The target is arabinose 5-phosphate isomerase, KdsD, from Gammaproteobacteria, an enzyme that makes arabinose 5-phosphate for the synthesis of bacterial lipopolysaccharide. The chain used here may be only one domain of it.

Target sequence: MLLRVSDLMHQGDRLPRVASGSPLRDALLEITRQGLGFTCVVDPDDRLVGVYTDGDLRRTLDQHADLSGLKVDDVMTAPGKRISPDTLAAEAVRIMEDNRITALAVVDDEGHPVGALHMHDLLASGVI

The site combines greasy and charged surface. Leu28, Leu29, Ile31, Leu57, Leu61 and Leu67 offer hydrophobic contact, while Arg25, Arg58 and Arg59 bring positive charge and Asp54, Asp62 and Asp66 bring negative charge. Most of these residues lie in helices, with Gly35, Asp66, Leu67, Ser68 and Thr102 in loops.

The binder is a 76-residue minibinder built from helices.

Starting design: SSEEELREIRAIAVFNLLQQYFREGDEETKREIESLAKFLPPEIREKSLSFIEEFEEGKNPEELIEDLLEYFLSLV

Computed backbone of the complex, before any changes:
């Protein structure tokens, strides 16, 4: 049976997201609360404009002595790697491996985040 | 104040790094936690370091993530 990203992804209240222009503090709170190691960053039309990840946090800490006043947009990965809900789960694994990332934003054809997928979800499903 | 804001952001950053550490167990993340923890209020610093000890003593990472989230939410 071929699983798709939509079969495994976190949705709704479990989709980590913050608005573009948000203080870095709010992005870190969302990442901690959702526990997926990243958050989507969206514009006013709810389109994905970037992601803020564990790797971005590590770089932020290395590059900034004073974190106060930073916006998530100042330090995020833009445009950020993204996939379709129709993507096969096995293909999502390859994308994560090829890009050395453990989580992906899932967007619809309009660029709106509809889900979040972590490598642990793929492990739990038996895809890997 | 900006000093209070910075202290708060550092605490949240430490909690994010703890989640990473529970997943990966790498020494670089541990060193970053210990470095940032020096700037935290003593109670939060001590709790953060105790999470590291629990992980290294073999506590289940999923339980640690839940415990960390509960502690984090108690502060906000």
């Amino acid at each position: 049976m071929l699983l798709r990203v939509s079969d495994l992804m976190h949705q709704g209240d479990r989709l980590p997201r913050v608005a573009s222009g948000s203080p870095l503090r709010d992005a870190l709170l969302e990442i901690t609360r959702q526990g997926l190691g990243f958050t989507c960053v969206v514009d006013p039309d709810d389109r994905l404009v970037g992601v803020y990840t564990d790797g971005d946090l590590r770089r932020t800490l290395d590059q900034h002595a004073d974190l106060s006043g930073l916006k998530v947009d100042d330090v995020m990965t833009a445009p950020g790697k993204r996939i379709s809900p129709d993507t096969l789960a096995a293909e999502a694994v390859r994308i994560m491996e090829d890009n050395r990332i453990t989580a992906l934003a899932v967007v619809d054809d309009e660029g709106h985040p509809v889900g979040a997928l972590h490598m642990h979800d793929l492990l739990a499903s038996g895809v890997i | 104040s900006s000093e209070e804001e910075l202290r708060e952001i550092r605490a949240i950053a430490v909690f994010n790094l703890l989640q990473q550490y529970f997943r990966e167990g790498d020494e670089e993340t541990k060193r970053e936690i210990e470095s940032l923890a020096k700037f935290l209020p003593p109670e939060i610093r001590e709790k953060s370091l105790s999470f590291i000890e629990e992980f290294e003593e073999g506590k289940n990472p999923e339980e640690l993530i839940e415990d960390l989230l509960e502690y984090f939410l108690s502060l906000v």

Helix 1 of the binder supplies most of the contacts, helix 2 reaches Arg58 and Leu61, and Phe72 on helix 4 touches Leu29 and Thr32. Every structure and every verdict below is a prediction model's reading of the interface; none of it was measured in a laboratory.

The first step makes one change on helix 2, E32H. The result is a better predicted binder, and it becomes the best design so far. Glu32 lies against the target's Arg58 but also sits near Asp62, which carries the same negative charge. His32 keeps the contact with Arg58, adds one with Leu61 and hydrogen-bonds to Asp62. A likely reason for the gain is that a repulsive neighbor has become a partner.

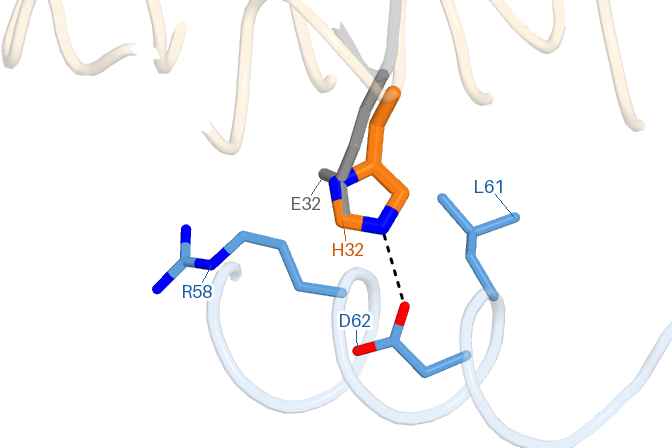
E32H on the binder, with the old side chain in gray, the new one in orange, and the target's Arg58, Leu61 and Asp62 in blue. Only one of the repeated predictions is pictured each time, with dashes for its possible hydrogen bonds; only those that persist from model to model count as bonds in the text.

Next comes Q20K, a single change in the middle of helix 1. Predicted affinity decreases, so the design with His32 stays the best so far. Gln20 hydrogen-bonds to both Asp54 and Arg58 of the target. Lys20 still lies against Asp54, but its positive charge now sits close to that of Arg58, which probably costs more than the new contacts return. Those include a salt bridge from the binder's Glu28 to Arg58, while His32 loses its contact with Leu61.

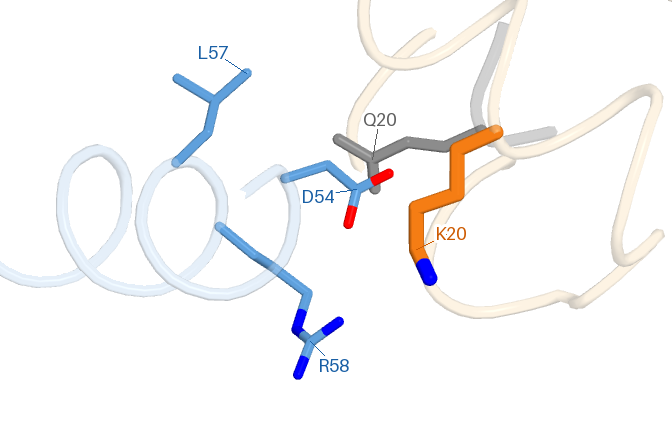
Q20K on the binder, beside the target's Asp54, Leu57 and Arg58.

The following step joins two changes on helix 1, E8D/F15Q. This is a poorer predicted binder and is not carried forward. Glu8 forms a salt bridge with the target's Arg25; Asp8 has the same charge but only grazes that arginine, perhaps because its side chain is shorter. Position 15 makes light contact with Thr32 both before and after. Elsewhere, Asn16 loses Leu57, and Phe72 loses Leu29 and Thr32. Since the changes arrive together, their separate costs are unknown.

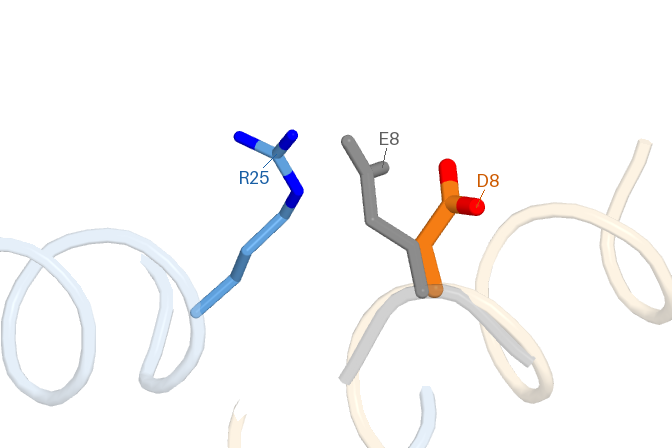
E8D on the binder, beside the target's Arg25.

N16Y/Q19H changes two more helix 1 residues. Predicted affinity decreases sharply, and the best design so far is unchanged. Asn16 hydrogen-bonds to the backbone of Leu28 and to Thr32, and it also touches Ile31 and Leu57. Gln19 hydrogen-bonds to the backbone of Thr32. With Tyr16 and His19 in place, the model cannot settle on a trustworthy arrangement for either residue, so there are no new contacts to interpret. Tyrosine is much bulkier than asparagine, and crowding is one possible explanation, but the pair cannot be separated.

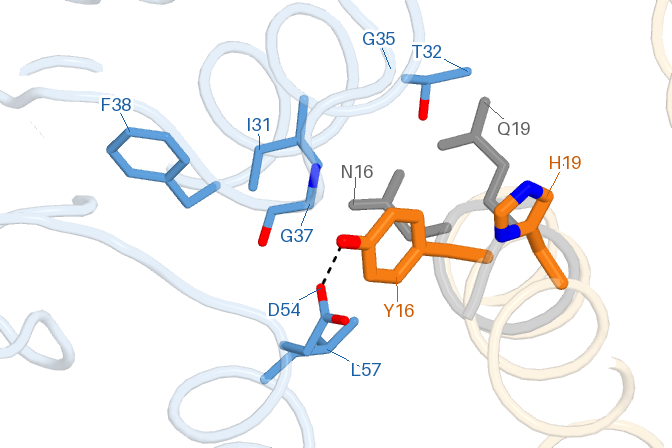
N16Y and Q19H on the binder, with the target's Ile31, Thr32, Gly35, Gly37, Phe38, Asp54 and Leu57.

L6F/R23E alters helix 1 near both of its ends. The outcome is a poorer predicted binder, and the previous best is kept. Leu6 rests on the target's Leu67, whereas Phe6 lies against Asp66 instead. Arg23 hydrogen-bonds to the backbone of Gly35 and touches His120; Glu23 keeps only the His120 contact. The loss of a greasy contact at one end and a polar one at the other may both contribute, though this step cannot say how much each matters.

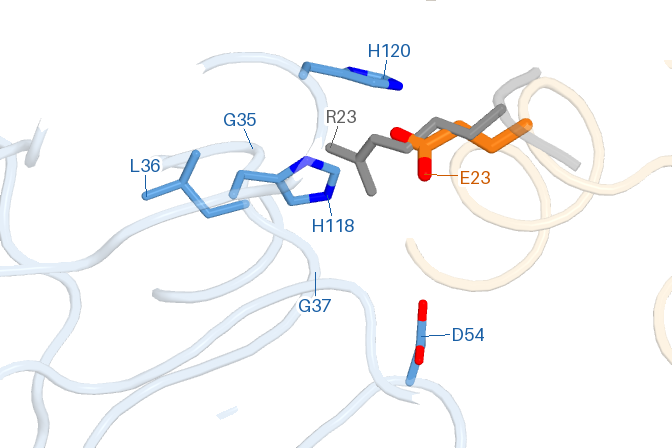
R23E on the binder, with the target's Gly35, Leu36, Gly37, Asp54, His118 and His120.

The next pair, E8R/L36I, returns to position 8 and adds a change on helix 2. Predicted affinity falls by a large margin, and the design is set aside. Arg8 has only a faint contact with the target's Arg25, in place of the salt bridge Glu8 makes there. Two positive charges facing each other would be expected to repel, which is a plausible cause of much of the loss. Ile36 still touches Leu61, as Leu36 does, so the contacts show no clear cost there, but its effect is not isolated.

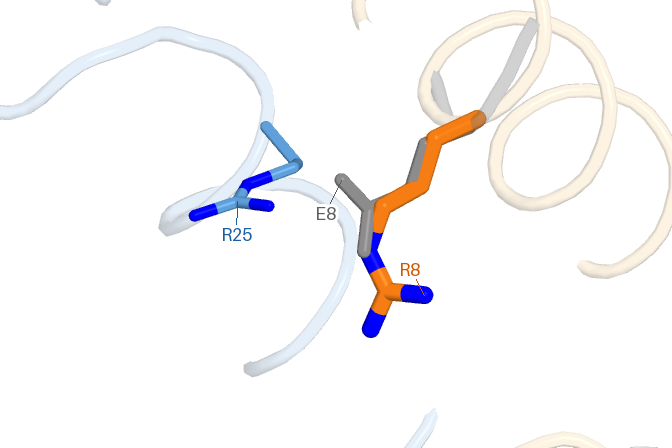
E8R on the binder, beside the target's Arg25.

Three changes come together in I9L/Q19R/E28R, two on helix 1 and one on helix 2. Predicted affinity increases, and this triple becomes the best design so far. Leu9 keeps Arg25 and Leu67 and adds Leu24. Arg19 exchanges a hydrogen bond to the backbone of Thr32 for a salt bridge with Asp54. Arg28 forms a salt bridge with Asp62, where Glu28 had sat as a like charge. The new pose also links the binder's Glu24 to Arg58, although Asn16 loses Ile31 and Leu57, and Arg23 loses its hydrogen bond to Gly35. Better charge pairing with the two aspartates is a reasonable explanation, but no single change earns the credit.

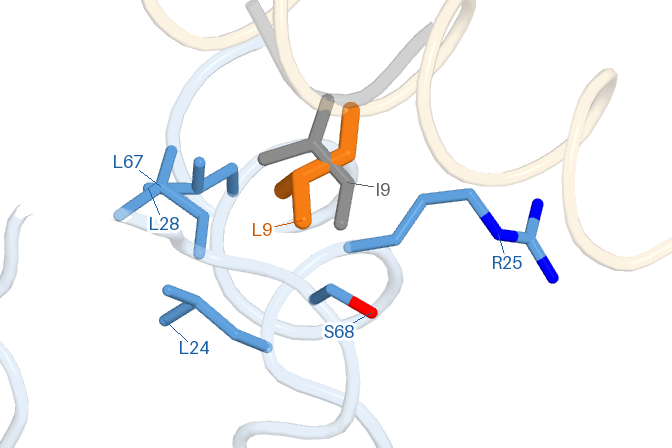
I9L on the binder, with the target's Leu24, Arg25, Leu28, Leu67 and Ser68.

R19L/E24K replaces two charged residues on helix 1. It is a much poorer predicted binder, so the triple remains the best so far. Leu19 has no lasting contact with the target, which removes the salt bridge to Asp54. Lys24 places a positive charge near Arg58, where Glu24 had formed a salt bridge. Gln20 also loses its hydrogen bond to the backbone of Asp54, and Phe72 loses Thr32. The likely theme is broken charge pairing, with the two contributions left unseparated.

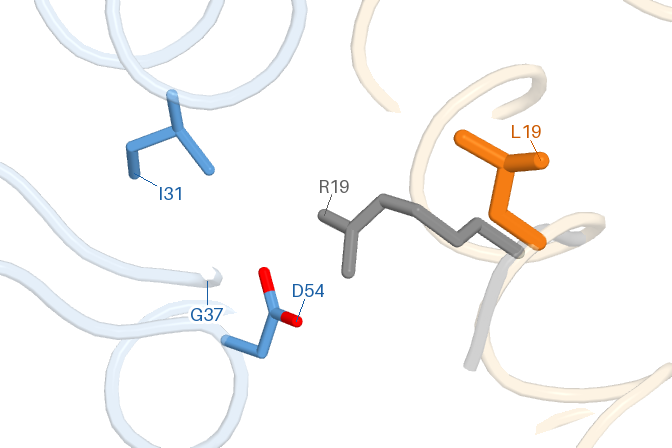
R19L on the binder, with the target's Ile31, Gly37 and Asp54.

N16I/Q20L puts two greasy side chains into the middle of helix 1. The pair is a better predicted binder and becomes the best design so far. By this point Asn16 has only a hydrogen bond to Thr32; Ile16 instead touches Leu28, Ile31, Asp54 and Leu57. Leu20 gives up the hydrogen bonds of Gln20 but lies against Asp54 and Arg58. Around them, Arg23 gains a salt bridge with Asp54, and Asp26 gains one with Arg58. Some contacts of Leu6, Leu9 and Ile12 disappear. The hydrophobic surroundings of position 16 probably favor isoleucine, though the new salt bridges may help too.

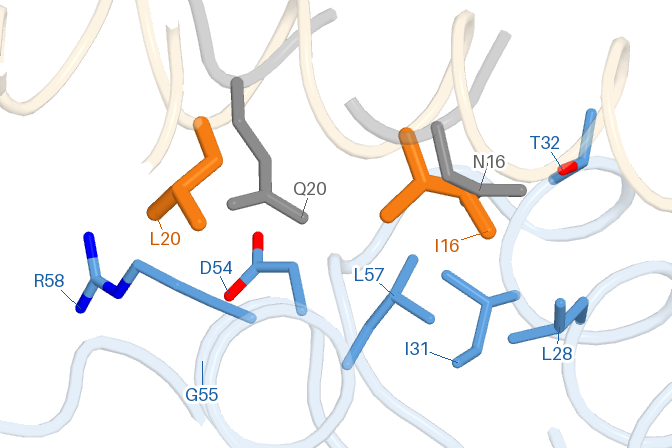
N16I and Q20L on the binder, with the target's Leu28, Ile31, Thr32, Asp54, Gly55, Leu57 and Arg58.

R28K is a single change on helix 2. Predicted affinity stays about the same, and the design is not carried forward. Arg28 makes a salt bridge with Asp62 and lies against Arg58, whose like charge is close by. Lys28 keeps both the salt bridge and the Arg58 contact. The shared positive charge probably explains why the two are nearly interchangeable here.

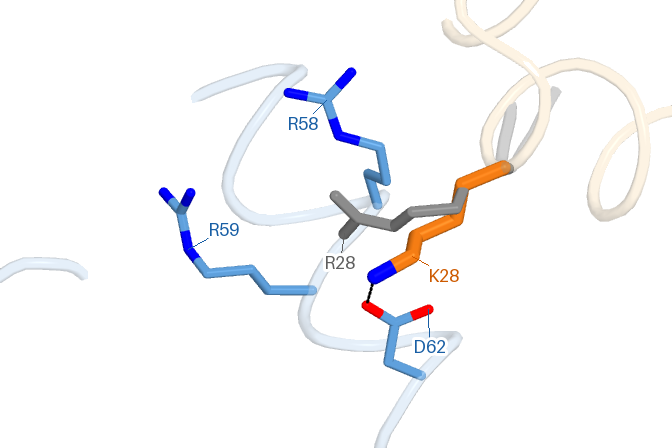
R28K on the binder, with the target's Arg58, Arg59 and Asp62.

F22W/F72V changes one residue on helix 1 and one on helix 4. Predicted affinity increases, and this becomes the best design so far. Neither Phe22 nor Trp22 makes a steady contact with the target. Phe72 has lost its contacts by this stage, and Val72 only lightly meets Leu29 and Thr32. Other residues gain more: Ala13 reaches Leu57, Arg19 hydrogen-bonds to the backbone of Thr32, and Val76 meets Leu29. A small shift in how the binder sits could account for this, but the direct contacts of the changed residues do not explain the gain.

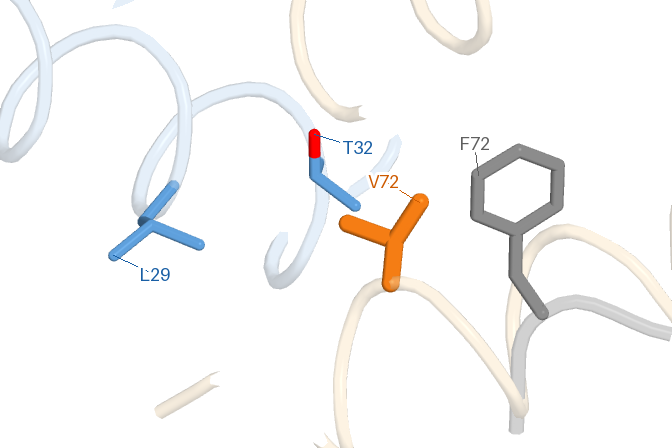
F72V on the binder, with the old binder laid onto the new pose, beside the target's Leu29 and Thr32.

L17N/L69V trims a leucine on helix 1 and another on helix 4. This is a poorer predicted binder, and the best design so far stands. Leu17 lies against the target's Leu57 and Leu61, while Asn17 only skims them. Position 69 has a slight contact with Thr32 in either form. Val72 and Leu73 gain contact with Thr32, yet Ala13 loses Leu57. A polar side chain is probably a poor match for two leucines.

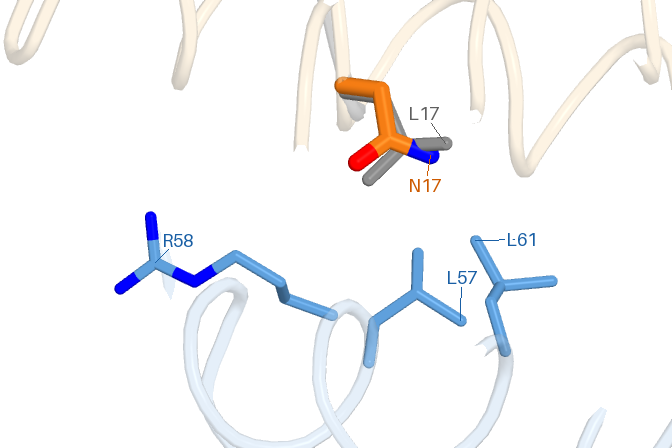
L17N on the binder, with the target's Leu57, Arg58 and Leu61.

L17K/V76I tests position 17 again, along with the last residue of the chain. Predicted affinity drops sharply, and the change is not kept. Lys17 holds on to Leu57 but loses Leu61. Ile76 meets Leu29 just as Val76 does. Farther along, Ile16 loses Asp54, Leu20 loses Arg58, and Glu24 loses its salt bridge with Arg58. A charged side chain in a greasy spot is the likeliest problem, which agrees with the result for asparagine, though both steps carried a second change.

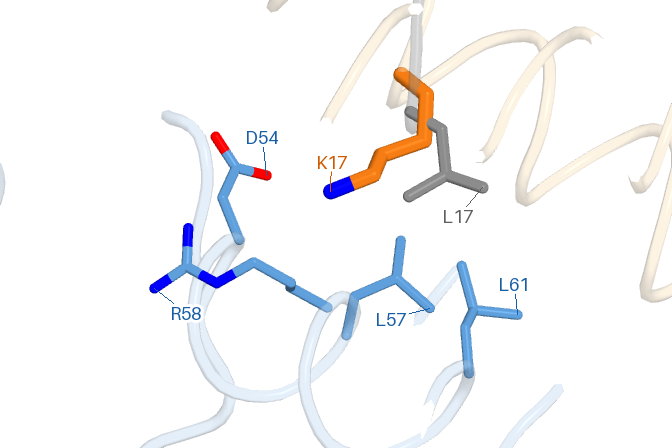
L17K on the binder, with the target's Asp54, Leu57, Arg58 and Leu61.

L6I/A13R is another pair on helix 1. It makes a far poorer predicted binder, leaving the best design so far as it was. Leu6 has only light contact with Asp66 and Ser68, and Ile6 has none that lasts. Arg13 actually touches more of the target than Ala13 does, meeting Leu28 and Leu67 as well as Leu57. Even so, Leu9 loses Leu67 and Ser68, and Arg19 loses its hydrogen bond to Thr32. The large, charged arginine may be disturbing its neighbors, so more contacts at one position need not mean a better interface.

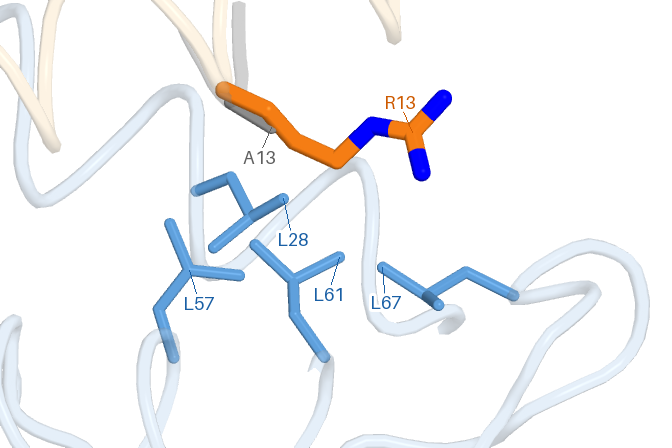
A13R on the binder, with the target's Leu28, Leu57, Leu61 and Leu67.

I12M/E24L changes two residues on helix 1. Predicted affinity is essentially unchanged, and the design is not carried forward. Met12 touches Leu28 and Leu29 exactly as Ile12 does, which fits one greasy side chain replacing another. Leu24 gives up the salt bridge with Arg58 and only brushes against it. Arg19 moves its hydrogen bond from the backbone of Thr32 to that of Gly35, and Arg23 gains contact with Thr102. The Glu24 salt bridge therefore does not look indispensable, although a benefit from Met12 could be hiding a cost.

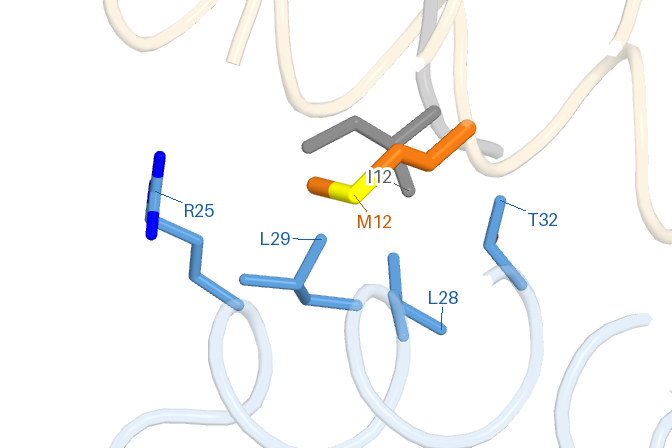
I12M on the binder, made together with E24L, beside the target's Arg25, Leu28, Leu29 and Thr32.

I12M/R45E pairs the same methionine with a change on helix 3. Predicted affinity is again about the same, and the best design so far keeps its place. Met12 still meets Leu28 and Leu29. Position 45 has no steady contact with the target as arginine or as glutamate, so little direct effect is expected from it. Ala13 loses Leu57, and Leu17 trades Leu61 for Arg58, without a clear change in the verdict.

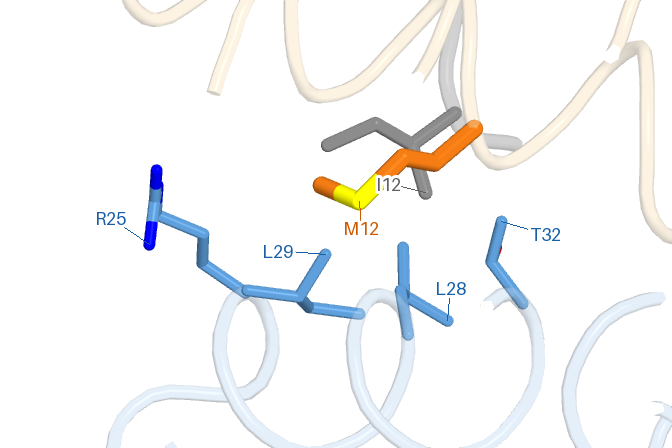
I12M on the binder, made together with R45E, beside the target's Arg25, Leu28, Leu29 and Thr32.

The overall best is the design reached with F22W/F72V. It also carries E32H, I9L, Q19R, E28R, N16I and Q20L, and it is a far better predicted binder than the starting design.

Final design: SSEEELRELRAIAVFILLRLYWREGDERTKRHIESLAKFLPPEIREKSLSFIEEFEEGKNPEELIEDLLEYVLSLV

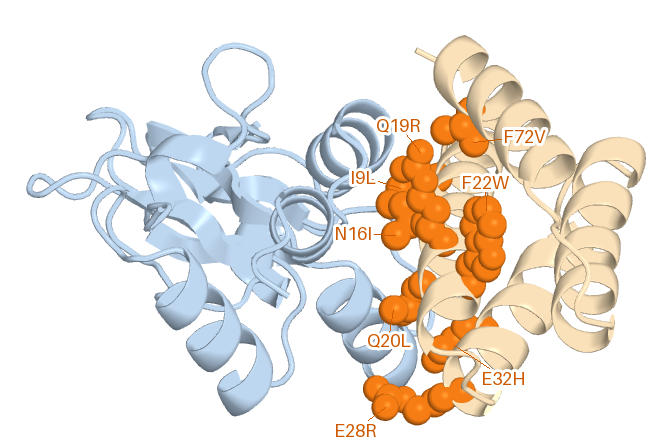
The whole final complex, with the target in pale blue, the binder in pale orange, and the side chains that differ from the start as orange spheres.

What the predictions favor is a greasy strip on helix 1 framed by matched charges. Leu9, Ile12, Ile16 and Leu17 cover the target's Leu28, Leu29, Ile31, Leu57, Leu61 and Leu67. Position 12 accepts isoleucine or methionine, while position 17 appears to need a hydrophobic residue, since both asparagine and lysine accompany losses. At position 16 isoleucine does well and tyrosine does badly, each with a partner change, so shape seems to matter as well as greasiness. Small Ala13 looks safer than arginine.

Around that strip, charge should answer charge. Glu8 suits Arg25, and neither a shorter acid nor a positive residue serves as well in the pairs tried. Arg23 and Asp54 pair in the final model, as do Asp26 and Arg58. At position 28, arginine or lysine can meet Asp62. At position 32, histidine beats glutamate on its own, the clearest single gain here. Position 20 should avoid lysine beside Arg58; leucine is favored, though it was tried only alongside Ile16. Glu24 pairs well with Arg58, but leucine is tolerated there in combination.

The things to avoid are like charges face to face, polar or charged residues over the leucines, and the assumption that every added contact helps. Whether any of these designs truly binds remains to be tested.